The target is a phage head closure protein from Clostridium: MKYEIGQFRTTIHIFKKKMITNSMGIQVAKYEKIYSIKAGLITSSIREKEVTLANSNKELTLIKLACRNKEDVTDKDYIFFNDKAYNIRNIQREFNNPCMELLCEEVVE

The starting binder is a nanobody of 115 residues: QLQLVESGGGLVQAGGSMRLSCAASRNTDFYNMGWHRQAPGKQRELVAKIDGGDIDYADSVKGRFTISRDNTKNTVYLQMNSLKVEDTAVYYCAAWHQLASKTYWGQGTQVTVSS

Predicted complex (target, then binder):
């Protein structure tokens, strides 16, 4: 086992984005929380990213999380953790490991 | 954190129209947006909201008010037509974070409808 159970002390929330059509026929985004689970924070770093629309660089938090595997979580899903929203950039699932690793980048807001 | 700034309020004659704007200080993709109002001596009440796929209006404004949203400007609007004296209130913009379940409020803008 790559991870000890006691390492997963932090609660994270995982959201799926769904596009739905409102009563006026307009497509809108709705975010649905599909999991609230315990995770371990493996790494945390700050990365500068050029934000073209704002014509500036922003410091964005990049995190790697470990948690129990959830097969329906994809790299199109969102993480909410420590008052910040994150895109999932990569999911690592190893053979014979009940856990997954999520590489997450803070959403530019 | 998120800041909301209302504009467009003022004095208008009954039967007239007015458009309120609410500019957000940053991207609102994760937020549901809406308008509340508070008349003197009354409790704050929901006027209109965009809540994911749903647009909802208070019964007292249905057919007269229209909420809309321009994500390219991080702005939500309230078009108010056929205004009545009883629409006189301070109008507040509100934003609800879909992931954090946090609510943010603007400072409010006065709307006064004269007869």
């Amino acid at each position: 086992m790559k991870y000890e159970i006691g390492q997963f002390r932090t609660t994270i929330h995982i959201f799926k984005k769904k596009m739905i059509t409102n009563s006026m026929g307009i497509q809108v985004a709705k975010y649905e929380k599909i999991y609230s689970i315990k995770a371990g924070l493996i790494t945390s770093s700050i990365r500068e990213k050029e934000v073209t629309l704002a014509n500036s660089n922003k410091e964005l938090t990049l995190i790697k999380l470990a948690c129990r595997n959830k097969e329906d979580v994809t790299d199109k899903d969102y993480i909410f953790f420590n008052d910040k929203a994150y895109n999932i950039r990569n999911i690592q699932r190893e053979f014979n490991n009940p856990c997954m690793e999520l590489l997450c980048e803070e959403v530019v807001e | 954190q998120l800041q909301l700034v209302e504009s467009g309020g003022g004095l208008v004659q009954a039967g007239g129209s007015m458009r309120l704007s609410c500019a957000a200080s940053r991207n609102t993709d994760f937020y549901n947006m809406g308008w509340h109002r508070q008349a003197p001596g009354k409790q704050r009440e929901l006027v209109a909201k965009i809540d994911g796929g749903d647009i909802d209006y208070a019964d007292s404004v249905k057919g007269r008010f229209t909420i809309s949203r321009d994500n390219t400007k991080n702005t939500v609007y309230l078009q108010m037509n056929s205004l009545k004296v009883e629409d006189t209130a301070v109008y507040y913009c509100a934003a609800w974070h879909q992931l954090a379940s946090k609510t943010y409020w603007g400072q409010g803008t006065q709307v006064t409808v004269s007869s």

The site lies mostly on the target's β-strands, where F15, Y31, Y78, F80, A85 and V107 offer an aromatic and nonpolar surface. From the binder's first variable loop, CDR1, F30 rests on this surface while R26 and N27 meet target E109. In CDR2, I55 touches target M24. In CDR3, Q98 hydrogen-bonds to the backbone of target Y31, L99 and A100 lie against the aromatic rings, and K102 forms a salt bridge with target D83.

Residues are numbered sequentially along each chain, without an antibody numbering scheme, and substitutions are always in the binder. Nothing here was measured: both the structures and the outcomes are computed predictions.

The first round makes L99S, and the binder is predicted to bind the target less readily. L99 lies against target F15, Y31 and F80, whereas the serine variant cannot be placed with confidence. A small hydroxyl side chain is probably a poor cover for these rings. The starting design is kept.

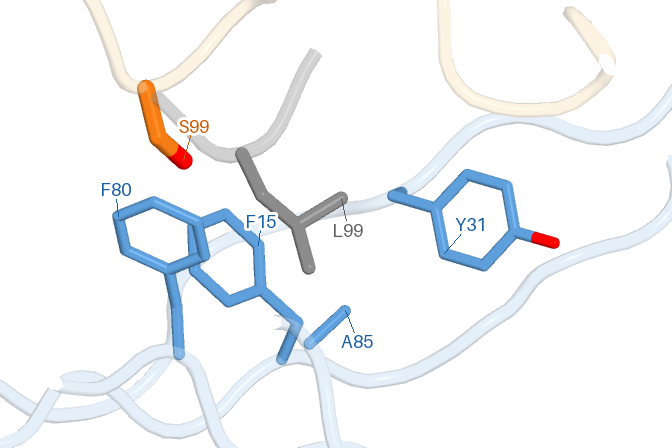
L99S laid onto the earlier design's pose, with the old side chain in gray, the new one in orange and target F15, Y31, F80 and A85 in blue. Throughout, dashed lines are the polar contacts of just the one model drawn; only those that persist from model to model count as bonds in the text.

Introduced into CDR1, T28I improves the predicted affinity. Neither threonine nor isoleucine keeps a steady contact with the target, so the effect seems indirect. Binder D29 gains a salt bridge to target K17 and a hydrogen bond to target Y31, and binder Q98 gains a hydrogen bond to the backbone of target A29, while F30 loses target A85. Isoleucine may settle the loop in a way that positions its neighbors better. This becomes the best design so far.

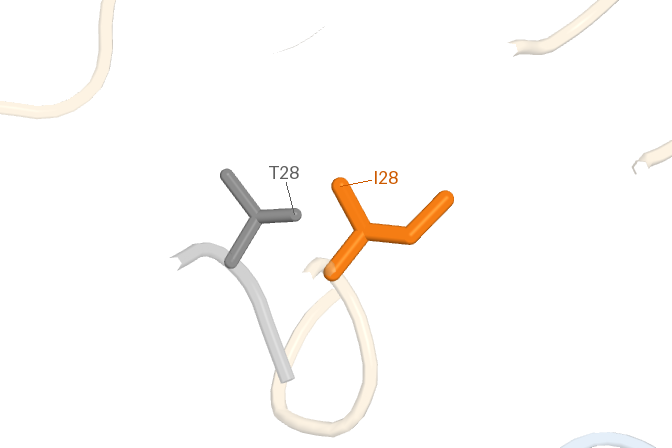
T28I, with no target residue near enough to be drawn.

With W96R and L99I in CDR3, the binder should bind more avidly than the best design so far. I99 keeps leucine's contacts with target F15, Y31 and F80 and adds Y78 and A85, suggesting that a side chain branched nearer the backbone fits this surface better. Position 96 has no steady contact before or after, but its contribution cannot be separated out. Both substitutions carry forward, even though binder K102 loses its salt bridge to target D83 and binder F30 loses a contact with target E109.

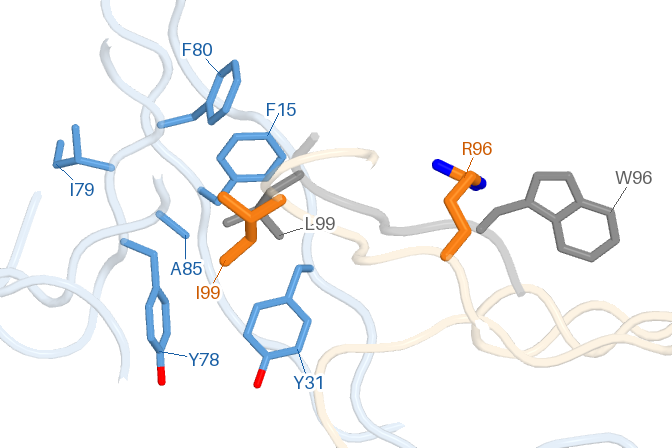
L99I and W96R, with target F15, Y31, Y78, I79, F80 and A85.

Together, Y31R and I99T strongly disfavor binding in the prediction. The binder's Y31 hydrogen-bonds to target E109, and I99 sits among the target's aromatic rings; with both replaced, no reliable pose emerges. Threonine branches as isoleucine does, but is smaller and brings a hydroxyl to a nonpolar surface. That is a plausible cost, though the arginine may share the blame. Neither is kept.

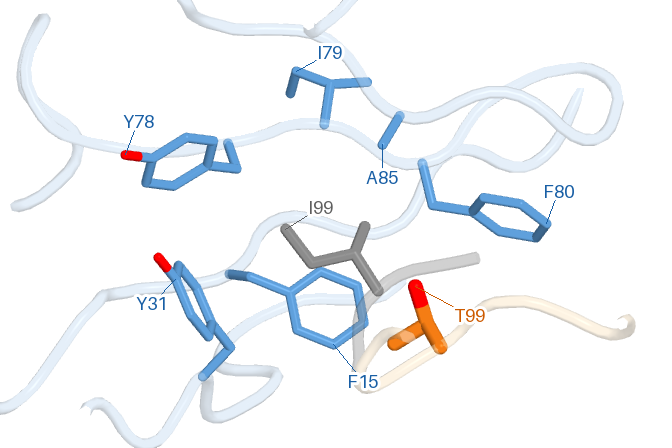
I99T laid onto the earlier design's pose, with target F15, Y31, Y78, I79, F80 and A85.

Bearing F30K and A100V, the binder is expected to bind less strongly. K30 still lies against target Y31 and Y78 but lacks phenylalanine's contact with V107. V100 reaches target K84 and A85 as well as the F80 that alanine touches. Trading a ring for a flexible, charged chain may cost more than the valine adds, and the pair is set aside.

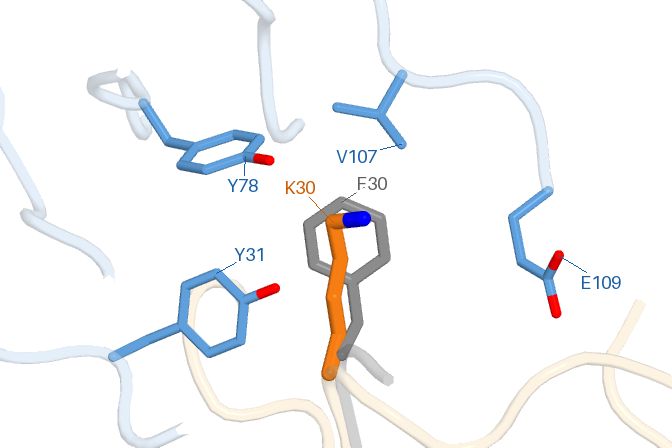
F30K, with target Y31, Y78, V107 and E109.

The next round makes D29L, and the modelled binder binds far less readily. Aspartate pairs with target K17 and hydrogen-bonds to target Y31. Leucine has a similar shape, but its side chain can do neither, which probably explains the drop. The variant has no dependable pose, and D29 stays.

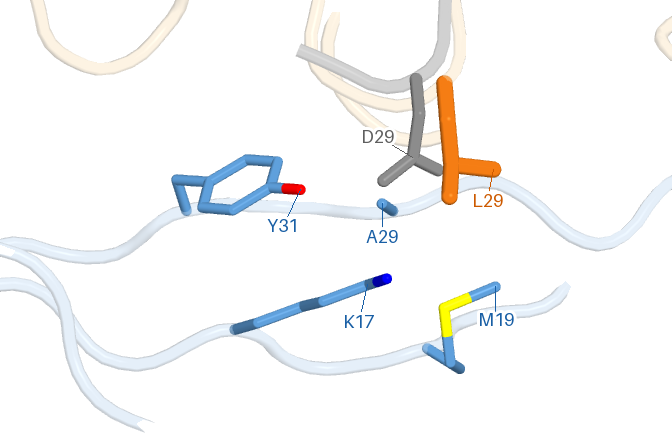
D29L laid onto the earlier design's pose, with target K17, M19, A29 and Y31.

Introduced into CDR3, Q98W severely compromises the predicted affinity. Glutamine hydrogen-bonds to the backbone of target A29 and Y31 and also rests against that tyrosine. The tryptophan variant's placement is uncertain, but a bulky, rigid ring is unlikely to reproduce the bonds of a slender amide that both donates and accepts. Q98 is retained.

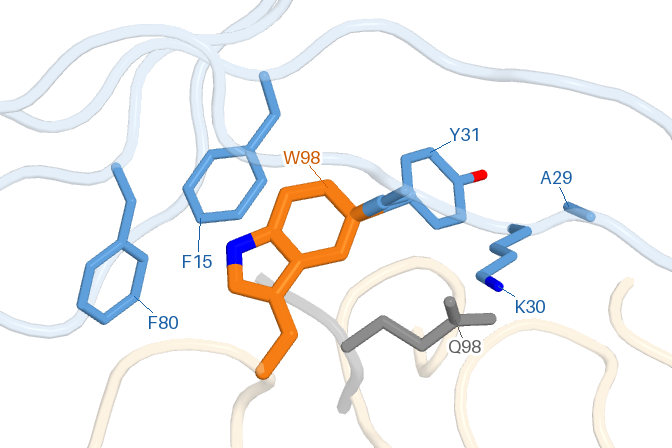
Q98W, with target F15, A29, K30, Y31 and F80.

The binder with G53Y and H97R should bind far less avidly than the best design so far. G53, in CDR2, only grazes target I20, N22, S23 and V28, while H97, in CDR3, hydrogen-bonds to target E109. The variant yields no trustworthy arrangement of the two chains. Tyrosine may need more room than glycine leaves, or arginine may miss histidine's bonding geometry. Both are dropped.

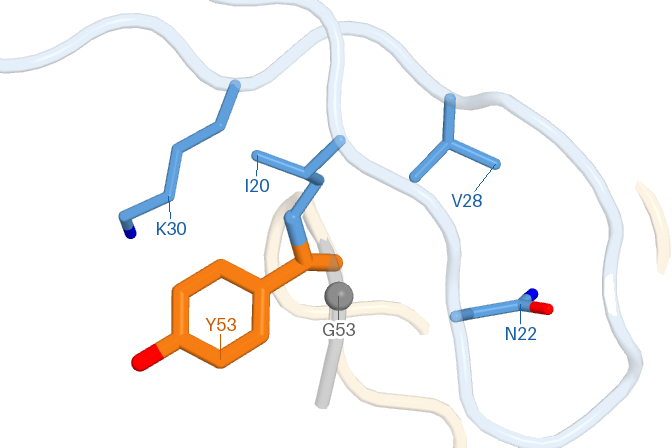
G53Y, with target I20, N22, V28 and K30.

Q98Y, within the binding region, is predicted to disfavor binding heavily. Tyrosine can form hydrogen bonds, but its hydroxyl sits at the far end of a ring, probably out of position for the backbone of target A29 and Y31 that glutamine reaches. The pose is unresolved, and the substitution is discarded.

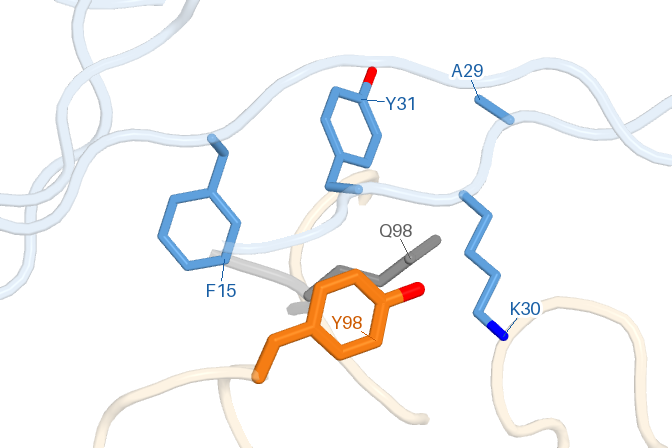
Q98Y, with target F15, A29, K30 and Y31.

Bearing R26Q and A100Y, the binder binds less strongly in the prediction. R26 lies against target E109 and hydrogen-bonds to its backbone, whereas Q26 only brushes target L53 and E109. Y100 keeps target F80, adds A85 and makes its own hydrogen bond to E109. These gains may fail to repay the loss of arginine beside the target's acidic end, or tyrosine may carry a cost of its own. Neither goes forward.

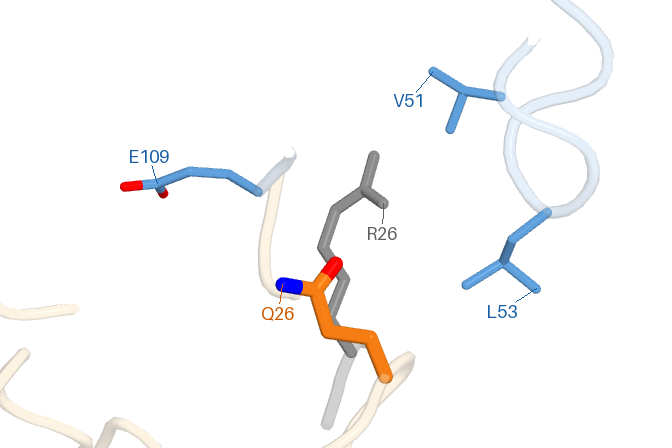
R26Q, with target V51, L53 and E109.

Given I55V and Q98H, the binder is expected to bind far less readily. I55 touches target M24 and Q98 bonds to the target's backbone, but their replacements cannot be located reliably. Valine shortens the nonpolar reach, and histidine holds its polar atoms in a rigid ring. The single substitutions at position 98 make histidine the likelier cause, without clearing valine. The best design so far is unchanged.

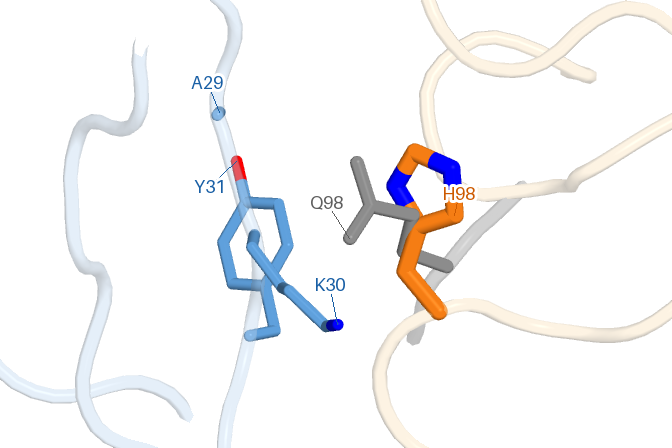
Q98H, with target A29, K30 and Y31.

Introduced together, F30K and G53E leave the predicted affinity badly compromised. Lysine again keeps target Y31 and Y78 and loses V107, while E53 lies against target I20, which glycine only skims. The drop is larger than when F30K is paired with A100V. A carboxylate beside a nonpolar side chain may add a penalty, or the valine may have softened the earlier loss. This pair is also left behind.

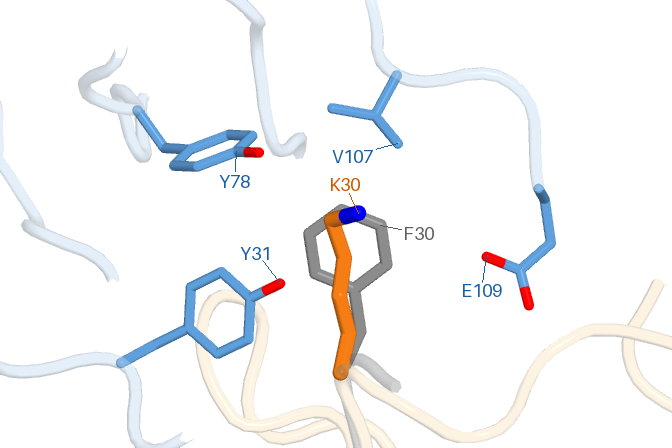
F30K, with target Y31, Y78, V107 and E109.

The binder with I50V and A100I should bind more avidly than the best design so far. I100 spreads across target F80, K84 and A85, where alanine reaches only F80. In CDR2, I50 has a faint contact with target N22, and V50 has no steady one. Fuller nonpolar packing at position 100 is the natural explanation, although neither substitution is tested alone. Both carry forward.

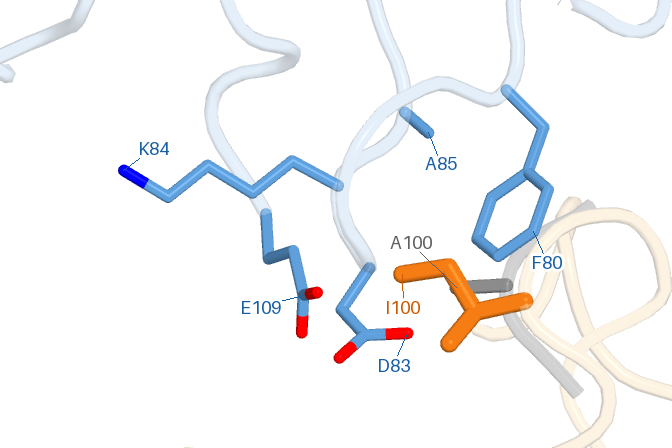
A100I, with target F80, D83, K84, A85 and E109.

In this updated binder, D29L strongly disfavors predicted binding. It again removes the carboxylate that engages target K17 and Y31, and again no convincing pose results. The added packing in CDR3 apparently cannot make up for those polar bonds, so aspartate remains.

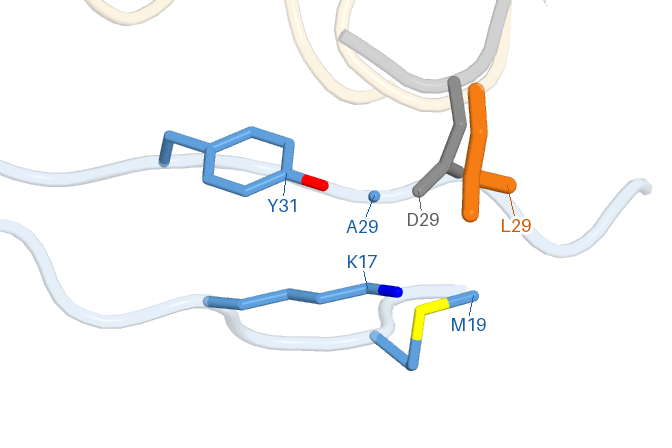
D29L laid onto the earlier design's pose, with target K17, M19, A29 and Y31.

Bearing F30L and I99L, the binder is predicted to bind far less strongly. F30 and I99 both rest on target Y31 and Y78, so the pair alters one surface from two loops, and the variant's pose is uncertain. Leucine at 99 reached fewer target residues in the starting design, and leucine at 30 lacks the flat ring. Staying hydrophobic seems insufficient here, and neither substitution is kept.

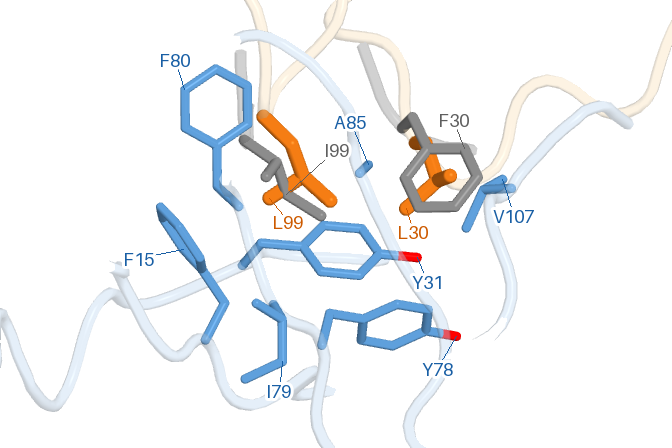
I99L and F30L, with target F15, Y31, Y78, I79, F80, A85 and V107.

With I99F, the modelled binder binds far less readily. Isoleucine fits among target F15, Y31, Y78, F80 and A85, while the phenylalanine variant finds no clear placement. Another ring might seem a good match for aromatic neighbors, but it is probably too large or too flat for this space. I99 stays.

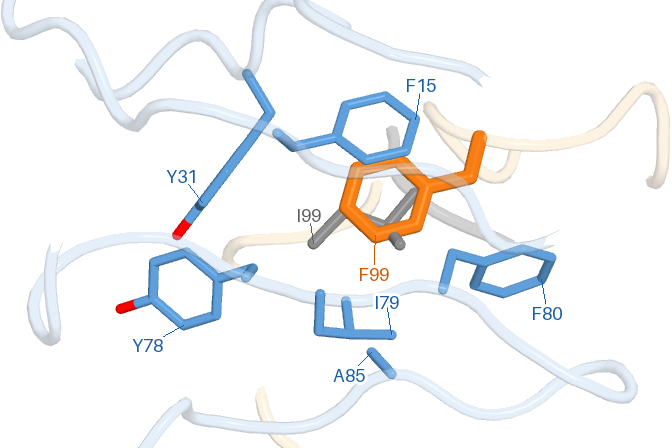
I99F, with target F15, Y31, Y78, I79, F80 and A85.

Introduced as a pair, G53Q and Q98Y sharply lower the computed affinity. G53 now just skims target I20 and N22, and Q98 still bonds to the backbone of target A29 and Y31. The variant's pose is too uncertain to assign new contacts. Q98Y alone caused a large drop earlier and could account for this one, so the round says little about G53Q. Both are dropped.

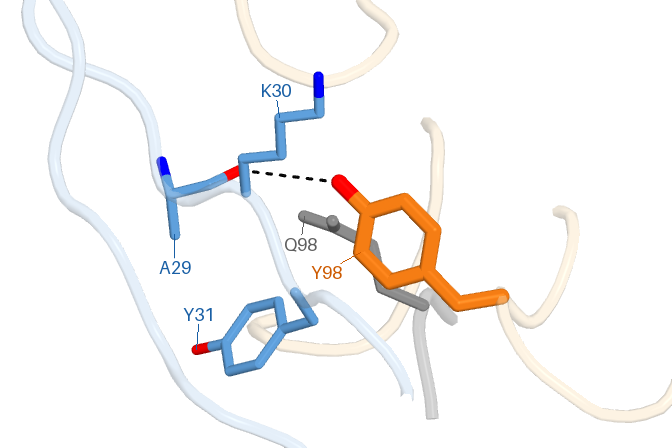
Q98Y, with target A29, K30 and Y31.

The best design overall carries T28I, I50V, W96R, L99I and A100I. It is predicted to bind far better than the start, and its interface is modelled with moderate confidence.

Its sequence is: QLQLVESGGGLVQAGGSMRLSCAASRNIDFYNMGWHRQAPGKQRELVAKVDGGDIDYADSVKGRFTISRDNTKNTVYLQMNSLKVEDTAVYYCAARHQIISKTYWGQGTQVTVSS

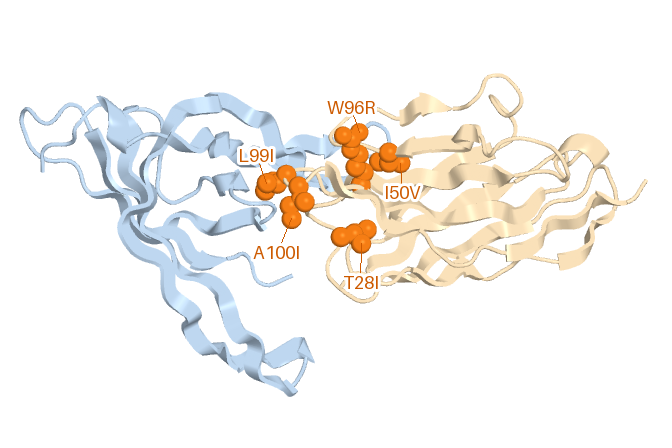
The whole final complex, with the target in pale blue, the binder in pale orange and the side chains that differ from the start as orange spheres.

Against this target, the predictions favor a closely fitted nonpolar center. Binder position 99 does best with isoleucine, which covers target F15, Y31, Y78, F80 and A85. Phenylalanine at 30 continues that cover over target Y31, Y78 and V107, and isoleucine at 100 extends it along target F80, K84 and A85, though the evidence for these last two positions comes from paired substitutions.

Around that center they favor specific polar partners: aspartate at binder 29 for target K17 and Y31, and glutamine at binder 98 for the backbone of target A29 and Y31. Isoleucine at 28 appears to support both without a steady contact of its own. At the rim, binder R26 and Y31 engage target E109, although R26 also sits near the like charge of target K58. Binder I55 meets target M24, and the framework's R69 and N71 reach target V28 and the backbone of Q27, respectively.

The predictions argue most directly against a nonpolar replacement for binder D29, a ring at 98, and either a small polar or a large aromatic side chain at 99. Less directly, they discourage giving up the ring at 30 or enlarging G53, since every such variant fares worse but also carries a second substitution.